# Designing a Three-Helix Minibinder Against a Bacterial Cell Division Inhibitor

How does a small helical protein hold a surface that is mostly grease, with a few polar groups at its edge? The target is a bacterial cell division inhibitor. Its site combines helix residues such as Leu132, Met136 and Ile139 with the aromatic rings of Phe71, Phe73, Phe129 and Phe140. Ser143, Lys144 and Asp147 add polarity and charge. A binder must bury nonpolar side chains here without stranding its own charges.

Structures and binding outcomes alike are computed, with no experiment behind them.

Target sequence: MSVDIFRHSGGLYTLYANQTVNKEISLLWDFFRKPSNLNKLTPEDVNFKIQSGASDDFYEGKIISYKINPFKFVALNWITEISQVKEGSYFIDNQISGPYKMWHHEHHFKSNDNGTTDVVDKVTYKLPFYILGRLMHKIFIKSKLEDIFMFRQKKINELFNK

The binder has 85 residues. Helix 1 supplies most of its contacts, and helices 2 and 3 add others.

Starting binder, the first baseline: NEEDDEEFEQFLEFILILAAGESADKLRRVIKFLREYLVRATPNGEITERQAKLLQKLIDKIAEKYEEARRRERRRRRRRRRRRR

Predicted structure:
């Protein structure tokens, strides 16, 4: 179980979150393809709410909008598109509107011979505003993304590996 | 332009969200960096006067969060001392 972030040229970053789960792939796929399950994997202090796109139908081109309110007077609107779906294998969501210059999130599921499943998150992202964005990544964003994905992995373990 | 200022303000709101629940030490350090950036970036033309005003508002809001965090941490230290005694 690991979360790693790498910096590349041009202000590009990649996050890898790798986890082996003691459940078959079909169970995990059914869980992750439902946007409403995102609350179970997101820390409570983020106050993450789906505003639209919560239905269970899951298809390429689906738009999902979110509101993030860690405080009563501070809100962030985030809009994503499900850009690719390979049933039972992977799906990709991209930011349409939000705080990143770029956000491309790959969700991969790979069956192992022993009946376990590797769950892999790969996020490719870019920050806006040049040096200010890079400083905010160093100070806040890197560690916050690490915390969010570690919480996600811990929660997946609690839900599926008892 | 107006789109750039709106995107800048959105990014600053994102930074404020990220600052939530952070330690007083981390918030103190980020305030220092933002103040130093503001002093350098405005004369250099890296940000507009409008963006500088928005950044100053962010710094003020993070300073409020810093004071809240500092008070919380002092209360926790006092409670630990009382329990040990």
């Amino acid at each position: 179980m690991s979360v790693d972030i790498f910096r590349h040229s041009g202000g590009l970053y990649t996050l890898y979150a790798n986890q082996t789960v003691n459940k078959e792939i079909s169970l995990l796929w059914d869980f992750f393809r439902k946007p409403s399950n995102l609350n179970k994997l997101t820390p409570e202090d983020v106050n993450f709410k789906i505003q639209s796109g919560a239905s269970d139908d899951f298809y390429e081109g689906k738009i999902i909008s979110y509101k993030i309110n860690p405080f009563k007077f501070v809100a962030l609107n985030w809009i994503t598109e499900i850009s690719q779906v390979k049933e039972g294998s992977y799906f990709i969501d991209n930011q349409i509107s939000g705080p990143y210059k770029m956000w491309h999130h790959e969700h991969h599921f790979k069956s192992n011979d022993n009946g376990t499943t590797d769950v892999v998150d790969k996020v490719t992202y870019k920050l806006p505003f040049y040096i200010l964005g890079r400083l905010m990544h160093k100070i806040f964003i890197k560690s916050k993304l690490e915390d969010i994905f570690m919480f996600r992995q811990k929660k997946i373990n609690e839900l599926f590996n008892k | 332009n107006e789109e750039d200022d709106e995107e800048f303000e959105q990014f600053l709101e994102f930074i404020l969200i990220l600052a939530a629940g952070e330690s007083a030490d981390k918030l103190r350090r980020v305030i220092k960096f933002l103040r130093e950036y503001l002093v350098r970036a405005t004369p250099n033309g890296e940000i507009t006067e409008r963006q500088a005003k928005l950044l100053q508002k962010l710094i003020d809001k993070i300073a409020e969060k810093y004071e809240e965090a500092r008070r919380r941490e002092r209360r926790r230290r006092r409670r630990r001392r009382r329990r040990r005694r």

Each variant is compared with the current baseline, which changes only when a variant is predicted to bind better.

## 1. F11I with L34V

How would you classify the effect of F11I and L34V, made together, on predicted binding: increased, decreased, or unchanged?

Result: Decreased, by a large margin; the baseline stays. In the baseline, the binder's Phe11 (helix 1) packs against target Pro128, Phe129, Leu132, Gly133 and Met136, while Leu34 (helix 2) touches Met136. The variant has no reliable modelled pose, so its contacts cannot explain the drop. Both mutations trim nonpolar side chains, and F11I also removes an aromatic ring, which may matter.

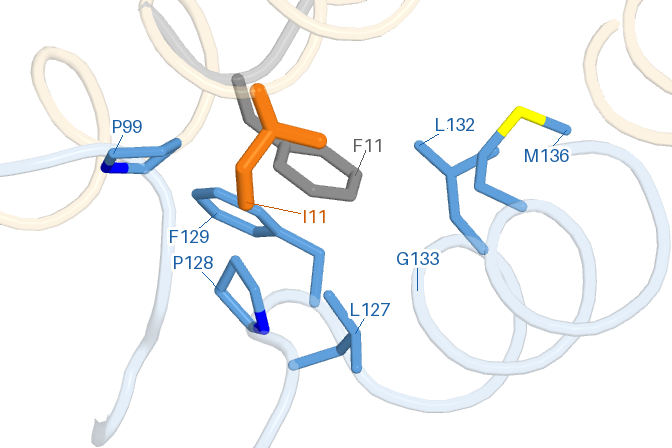
Close-up of F11I laid onto the earlier design's pose, with the old side chain gray, the new one orange and target residues, including Phe129, Leu132 and Met136, blue. Here and below, any dashes link polar atoms that lie close in one sampled model; a bond that most other predictions lack is treated as absent in the text.

## 2. E7Q with K26L

Could you say whether E7Q and K26L together weaken or strengthen the binder's predicted grip?

Result: Neither; the predicted grip is essentially unchanged, and the baseline stays. On helix 1, Gln7 gains a hydrogen bond to the backbone of target Gly98 and packs on Phe129, which Glu7 only grazes. On helix 2, Lys26 hydrogen-bonds to Ser143 and the Ile139 backbone and packs on Ile139 and Phe140; Leu26 keeps only the Ile139 packing. The polar gain at one position may offset the polar loss at the other.

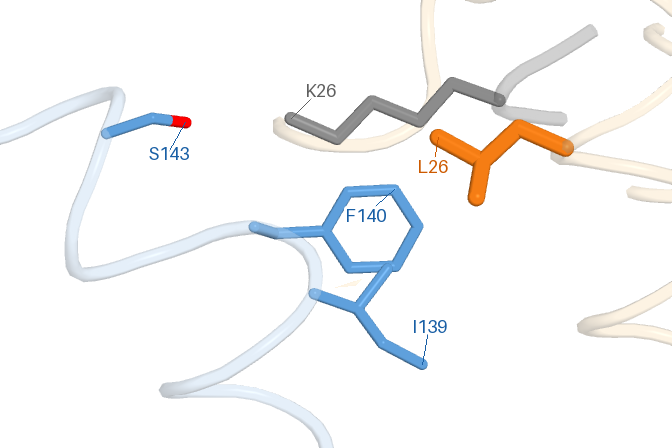
Close-up of K26L beside target Ile139, Phe140 and Ser143.

## 3. F8Y with Y37R

What is the impact of F8Y and Y37R on the predicted binding strength of this binder?

Result: Predicted binding strength is unaffected, and neither mutation is kept. Tyr8 on helix 1 packs on target Phe129 and Leu132, just as Phe8 does. On helix 2, Tyr37 contacts Leu132, but Arg37 has no steady target contact. Both residues at position 8 are aromatic, which probably explains why that packing survives.

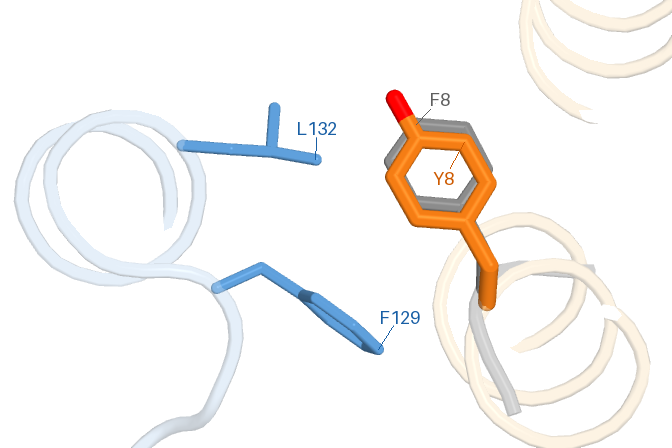
Close-up of F8Y with target Phe129 and Leu132.

## 4. F8M with I15W and E22F

How would you classify the effect of F8M, I15W and E22F on predicted binding: increased, decreased, or unchanged?

Result: Decreased, and again the predicted loss is large; the baseline stands. There, Phe8 packs on target Phe129 and Leu132, Ile15 on Met136 and Phe140, and Glu22, in the loop after helix 1, on Phe140. With no dependable pose for the variant, the contacts cannot say which mutation does the harm. The much larger Trp15 may crowd its surroundings, but that remains a guess.

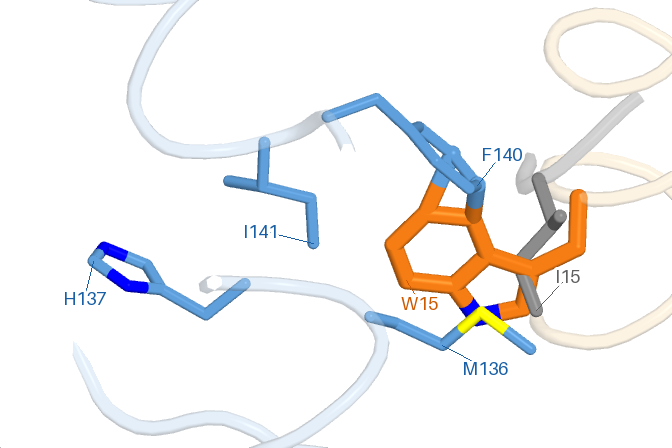
Close-up of I15W near target Met136, His137, Phe140 and Ile141.

## 5. Q10I with K26L

Do Q10I and K26L, taken together, weaken or strengthen the predicted grip on the target?

Result: Neither; the modelled grip holds steady and the baseline is retained. Gln10 on helix 1 packs on target Leu76, whereas Ile10 packs on Gly98 and Pro99. Leu26 again keeps Ile139 but loses the polar contacts of Lys26. Nonpolar Ile10 can plausibly settle against Pro99, exchanging one modest contact for another.

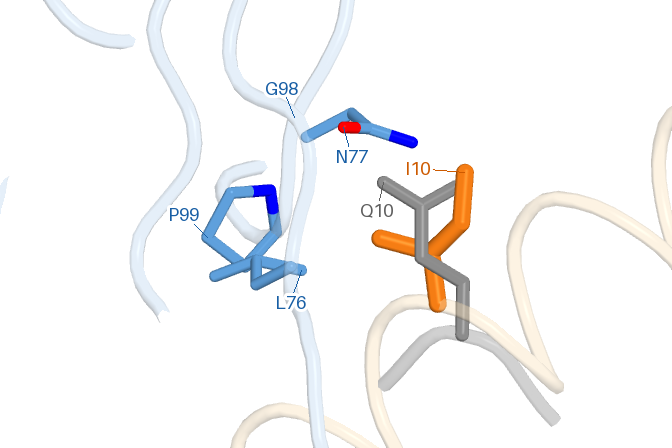
Close-up of Q10I with target Leu76, Asn77, Gly98 and Pro99.

## 6. E7Q with E13N and K65L

What do E7Q, E13N and K65L do to the predicted binding strength?

Result: Predicted binding strength increases, so all three mutations enter the new baseline. Gln7 and Asn13, both on helix 1, still make only slight contact, near target Phe129 and Val74 respectively. On helix 3, Leu65 packs on Phe71, as Lys65 does. Each mutation removes a charge, and an uncharged Leu plausibly suits the Phe71 ring better than Lys does. The gain belongs to the trio, since none is tested alone.

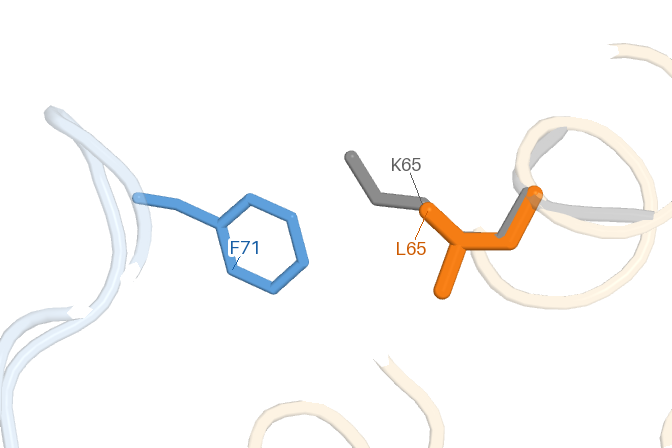
Close-up of K65L against target Phe71.

## 7. Q7A with F11L

How would you classify the effect of Q7A and F11L on predicted binding: increased, decreased, or unchanged?

Result: Decreased, by a wide predicted margin, so the baseline keeps Gln7 and Phe11. Ala7 brushes Phe129 much as Gln7 does. Leu11 still packs on target Pro128 and Phe129 and reaches Leu132, but it loses Gly133 and Met136; Leu65 also loses Phe71. Leu is nonpolar but has no aromatic ring, so Phe11's ring may be what counts, although Q7A is present too.

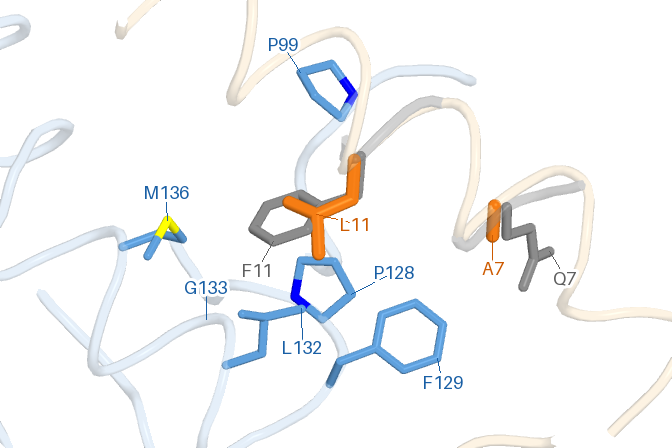
Close-up of F11L and Q7A with target Pro99, Pro128, Phe129, Leu132, Gly133 and Met136.

## 8. F33A with I62L

Would F33A and I62L weaken or strengthen the binder's predicted grip?

Result: They strengthen it in the prediction, and both join the baseline. On helix 2, Phe33 packs on target Ile139, while the smaller Ala33 packs on Leu135. Residue 62, on helix 3, has no steady target contact before or after. Elsewhere, Leu16 gains Phe73, Ile17 gains Ala75, and the backbone of Leu18 hydrogen-bonds to Lys144, but Lys26 loses its contacts with Ile139. These mixed changes do not fully explain the gain or assign it to either mutation.

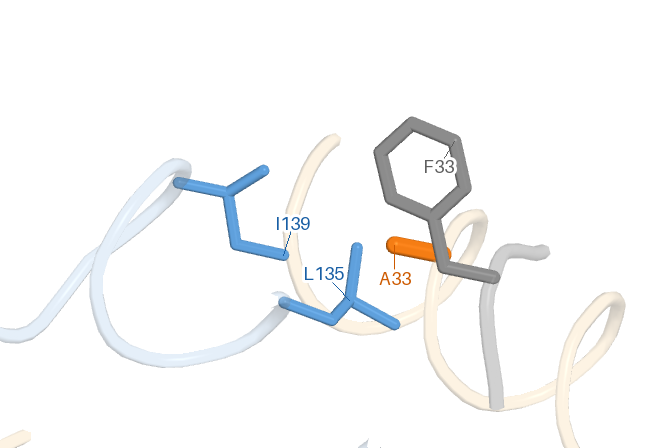
Close-up of F33A with target Leu135 and Ile139.

## 9. A19L with R82I

What is the impact of A19L and R82I on predicted binding strength?

Result: It is unaffected as modelled, and the baseline stays. Ala19 on helix 1 packs on target Phe140, and so does Leu19. Residue 82, near the end of helix 3, has no steady target contact in either form. Both side chains at position 19 are nonpolar, which fits their shared tolerance of Phe140.

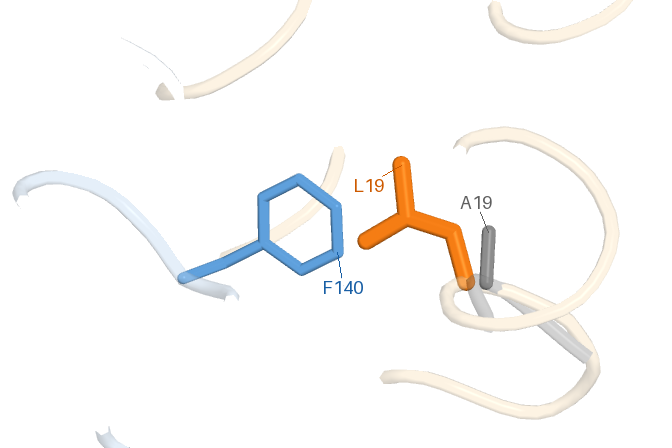
Close-up of A19L beside target Phe140.

## 10. E46D with R82I

How would you classify the effect of E46D and R82I on predicted binding: increased, decreased, or unchanged?

Result: Unchanged in the prediction; neither mutation is carried forward. Glu46, in the loop between helices 2 and 3, barely reaches target Ile131, and Asp46 does not hold even that contact. Residue 82 stays clear of the target. Glu and Asp carry the same charge, and little contact is at stake.

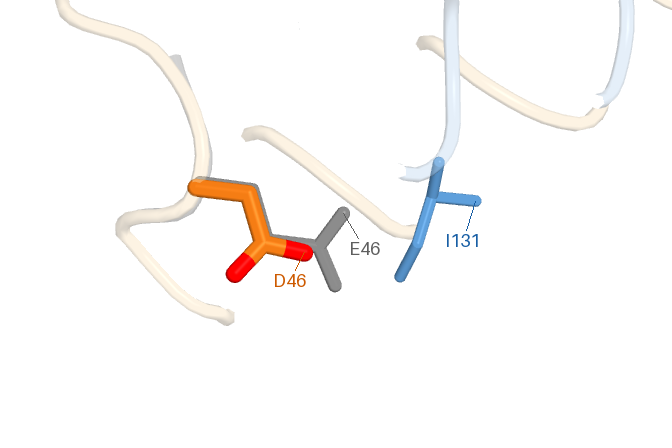
Close-up of E46D near target Ile131.

## 11. Q10A with K61Q

Do Q10A and K61Q weaken or strengthen the predicted hold on the target?

Result: Neither; the hold is predicted to be much the same, and the baseline remains. Gln10 now hydrogen-bonds to the backbone of target Gly98, which Ala10 cannot do with its side chain. On helix 3, Lys61 packs on Phe73, but Gln61 finds no steady contact. These losses appear to lie outside the essential core.

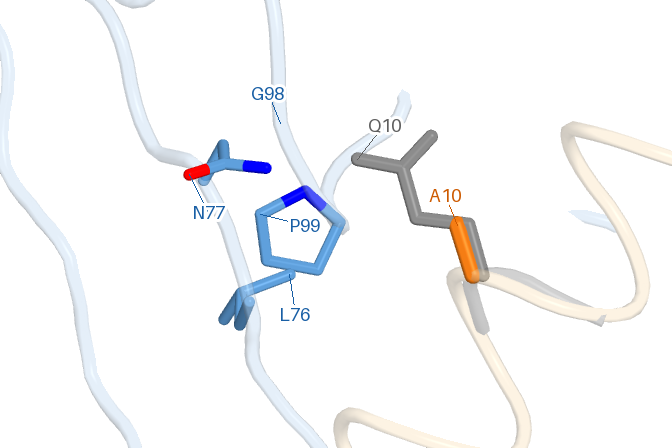
Close-up of Q10A with target Leu76, Asn77, Gly98 and Pro99.

## 12. F14Y with L16V and K61H

What happens to predicted binding strength with F14Y, L16V and K61H?

Result: Nothing appreciable is predicted, and the baseline stays. On helix 1, Tyr14 keeps Phe14's packing on target Leu76, Pro99 and Tyr100 and adds a hydrogen bond to Tyr100. Val16 retains Phe73 and Val74 and also meets Phe71. His61 still packs on Phe73. The replacements preserve aromatic character at 14 and nonpolar character at 16, which plausibly keeps the interface intact.

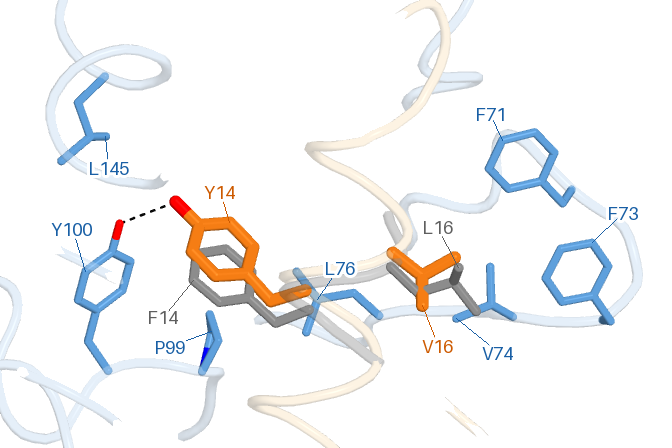
Close-up of F14Y and L16V with target Phe71, Phe73, Val74, Leu76, Pro99, Tyr100 and Leu145.

## 13. Q10A with E46D

How would you classify the effect of Q10A and E46D on predicted binding: increased, decreased, or unchanged?

Result: Unchanged, according to the model, so the baseline keeps Gln10 and Glu46. Ala10 loses both the packing and the hydrogen bond at target Gly98, and Asp46 loses the faint touch on Ile131. A single polar contact at the rim may simply contribute little.

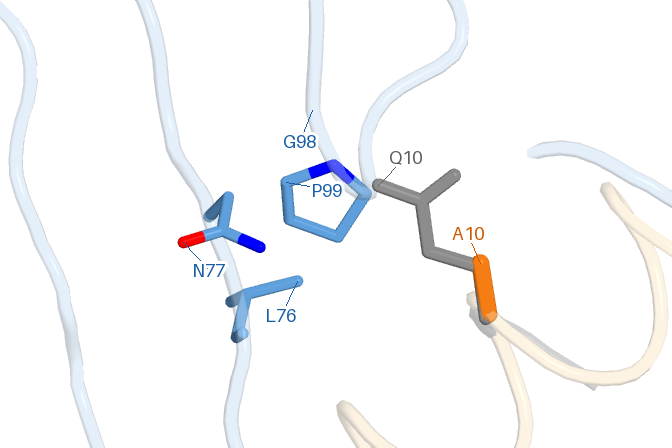
Close-up of Q10A, here paired with E46D, with target Leu76, Asn77, Gly98 and Pro99.

## 14. Q10A with A19L

Would Q10A and A19L weaken or strengthen this binder's predicted grip?

Result: Neither; no meaningful change is predicted and the baseline is kept. Ala10 again gives up target Gly98, grazing Leu76 instead, while Leu19 stays packed on Phe140. Nearby, Leu16 exchanges Phe73 for Phe71, and Ile17 exchanges Ala75 for Ile68. Such nonpolar swaps may balance out.

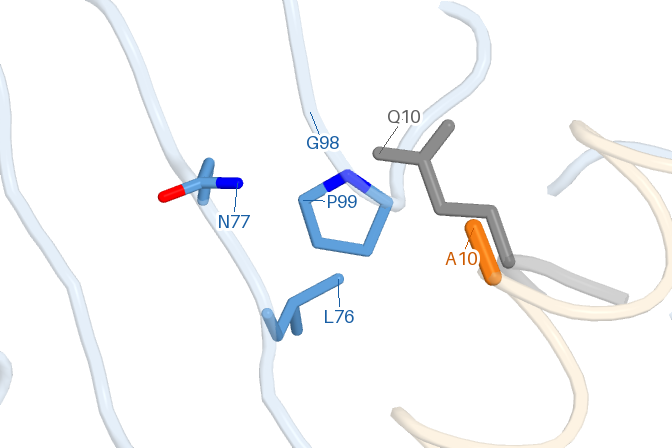
Close-up of Q10A, here paired with A19L, with target Leu76, Asn77, Gly98 and Pro99.

## 15. F14W with A20K and L65F

What is the impact of F14W, A20K and L65F on predicted binding strength?

Result: Predicted strength is unaffected, and the baseline stands. Trp14 keeps Phe14's partners, adds target Val46 and Trp78, and hydrogen-bonds to Tyr100. In the loop after helix 1, Lys20 keeps Phe71 but loses Pro70. Phe65 packs on Phe71, as Leu65 does. The extra contacts of Trp14 bring no predicted net gain, and the contacts alone do not show why.

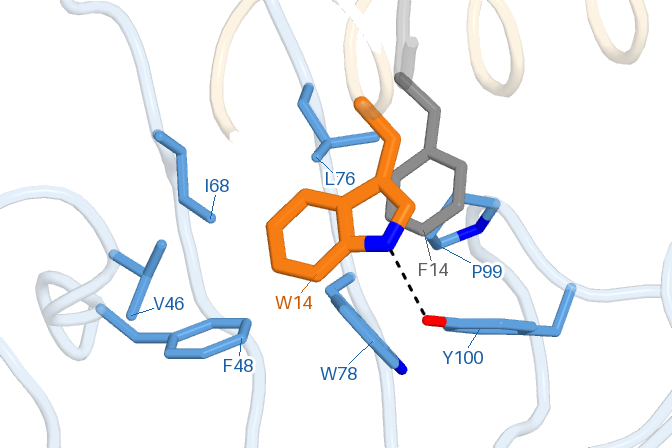
Close-up of F14W with target Val46, Phe48, Ile68, Leu76, Trp78, Pro99 and Tyr100.

## The best design and what this target wants

The overall best is the baseline reached with F33A and I62L, which also carries E7Q, E13N and K65L. It is predicted to bind better than the starting design.

Best binder: NEEDDEQFEQFLNFILILAAGESADKLRRVIKALREYLVRATPNGEITERQAKLLQKLIDKLAELYEEARRRERRRRRRRRRRRR

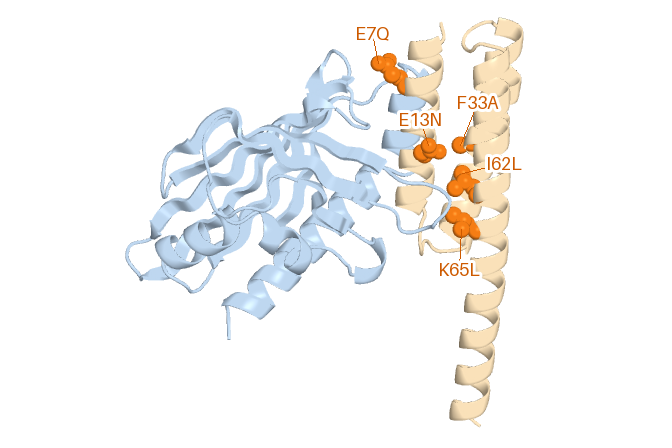
The whole complex, with the target pale blue, the binder pale orange and the side chains that differ from the start shown as orange spheres.

The predictions favor a nonpolar helix 1 as the core of the interface. Position 11 deserves the most care: keep Phe there, because both Ile and Leu accompany large predicted losses, though always alongside another mutation. Position 14 accepts Phe, Tyr or Trp, so an aromatic side chain suits the surface around target Leu76, Pro99 and Tyr100. At position 8, Phe and Tyr both work; Met appears only in a failing trio, so its own effect is unknown. The same doubt covers Trp15 and Phe22.

Positions 16 and 19 want nonpolar side chains, with some freedom in size. At position 65, Leu or Phe suits target Phe71, and Leu belongs to a trio predicted to improve on the charged original. Ala33 likewise appears in an improved pair, so filling that spot with a large ring is not necessary.

The edge is more forgiving. Gln10 can hydrogen-bond to the Gly98 backbone, yet Ala or Ile there costs little in the predictions, and positions 26, 46 and 61 also tolerate change. The main thing to avoid is giving up the aromatic ring at position 11 in exchange for gains at the rim.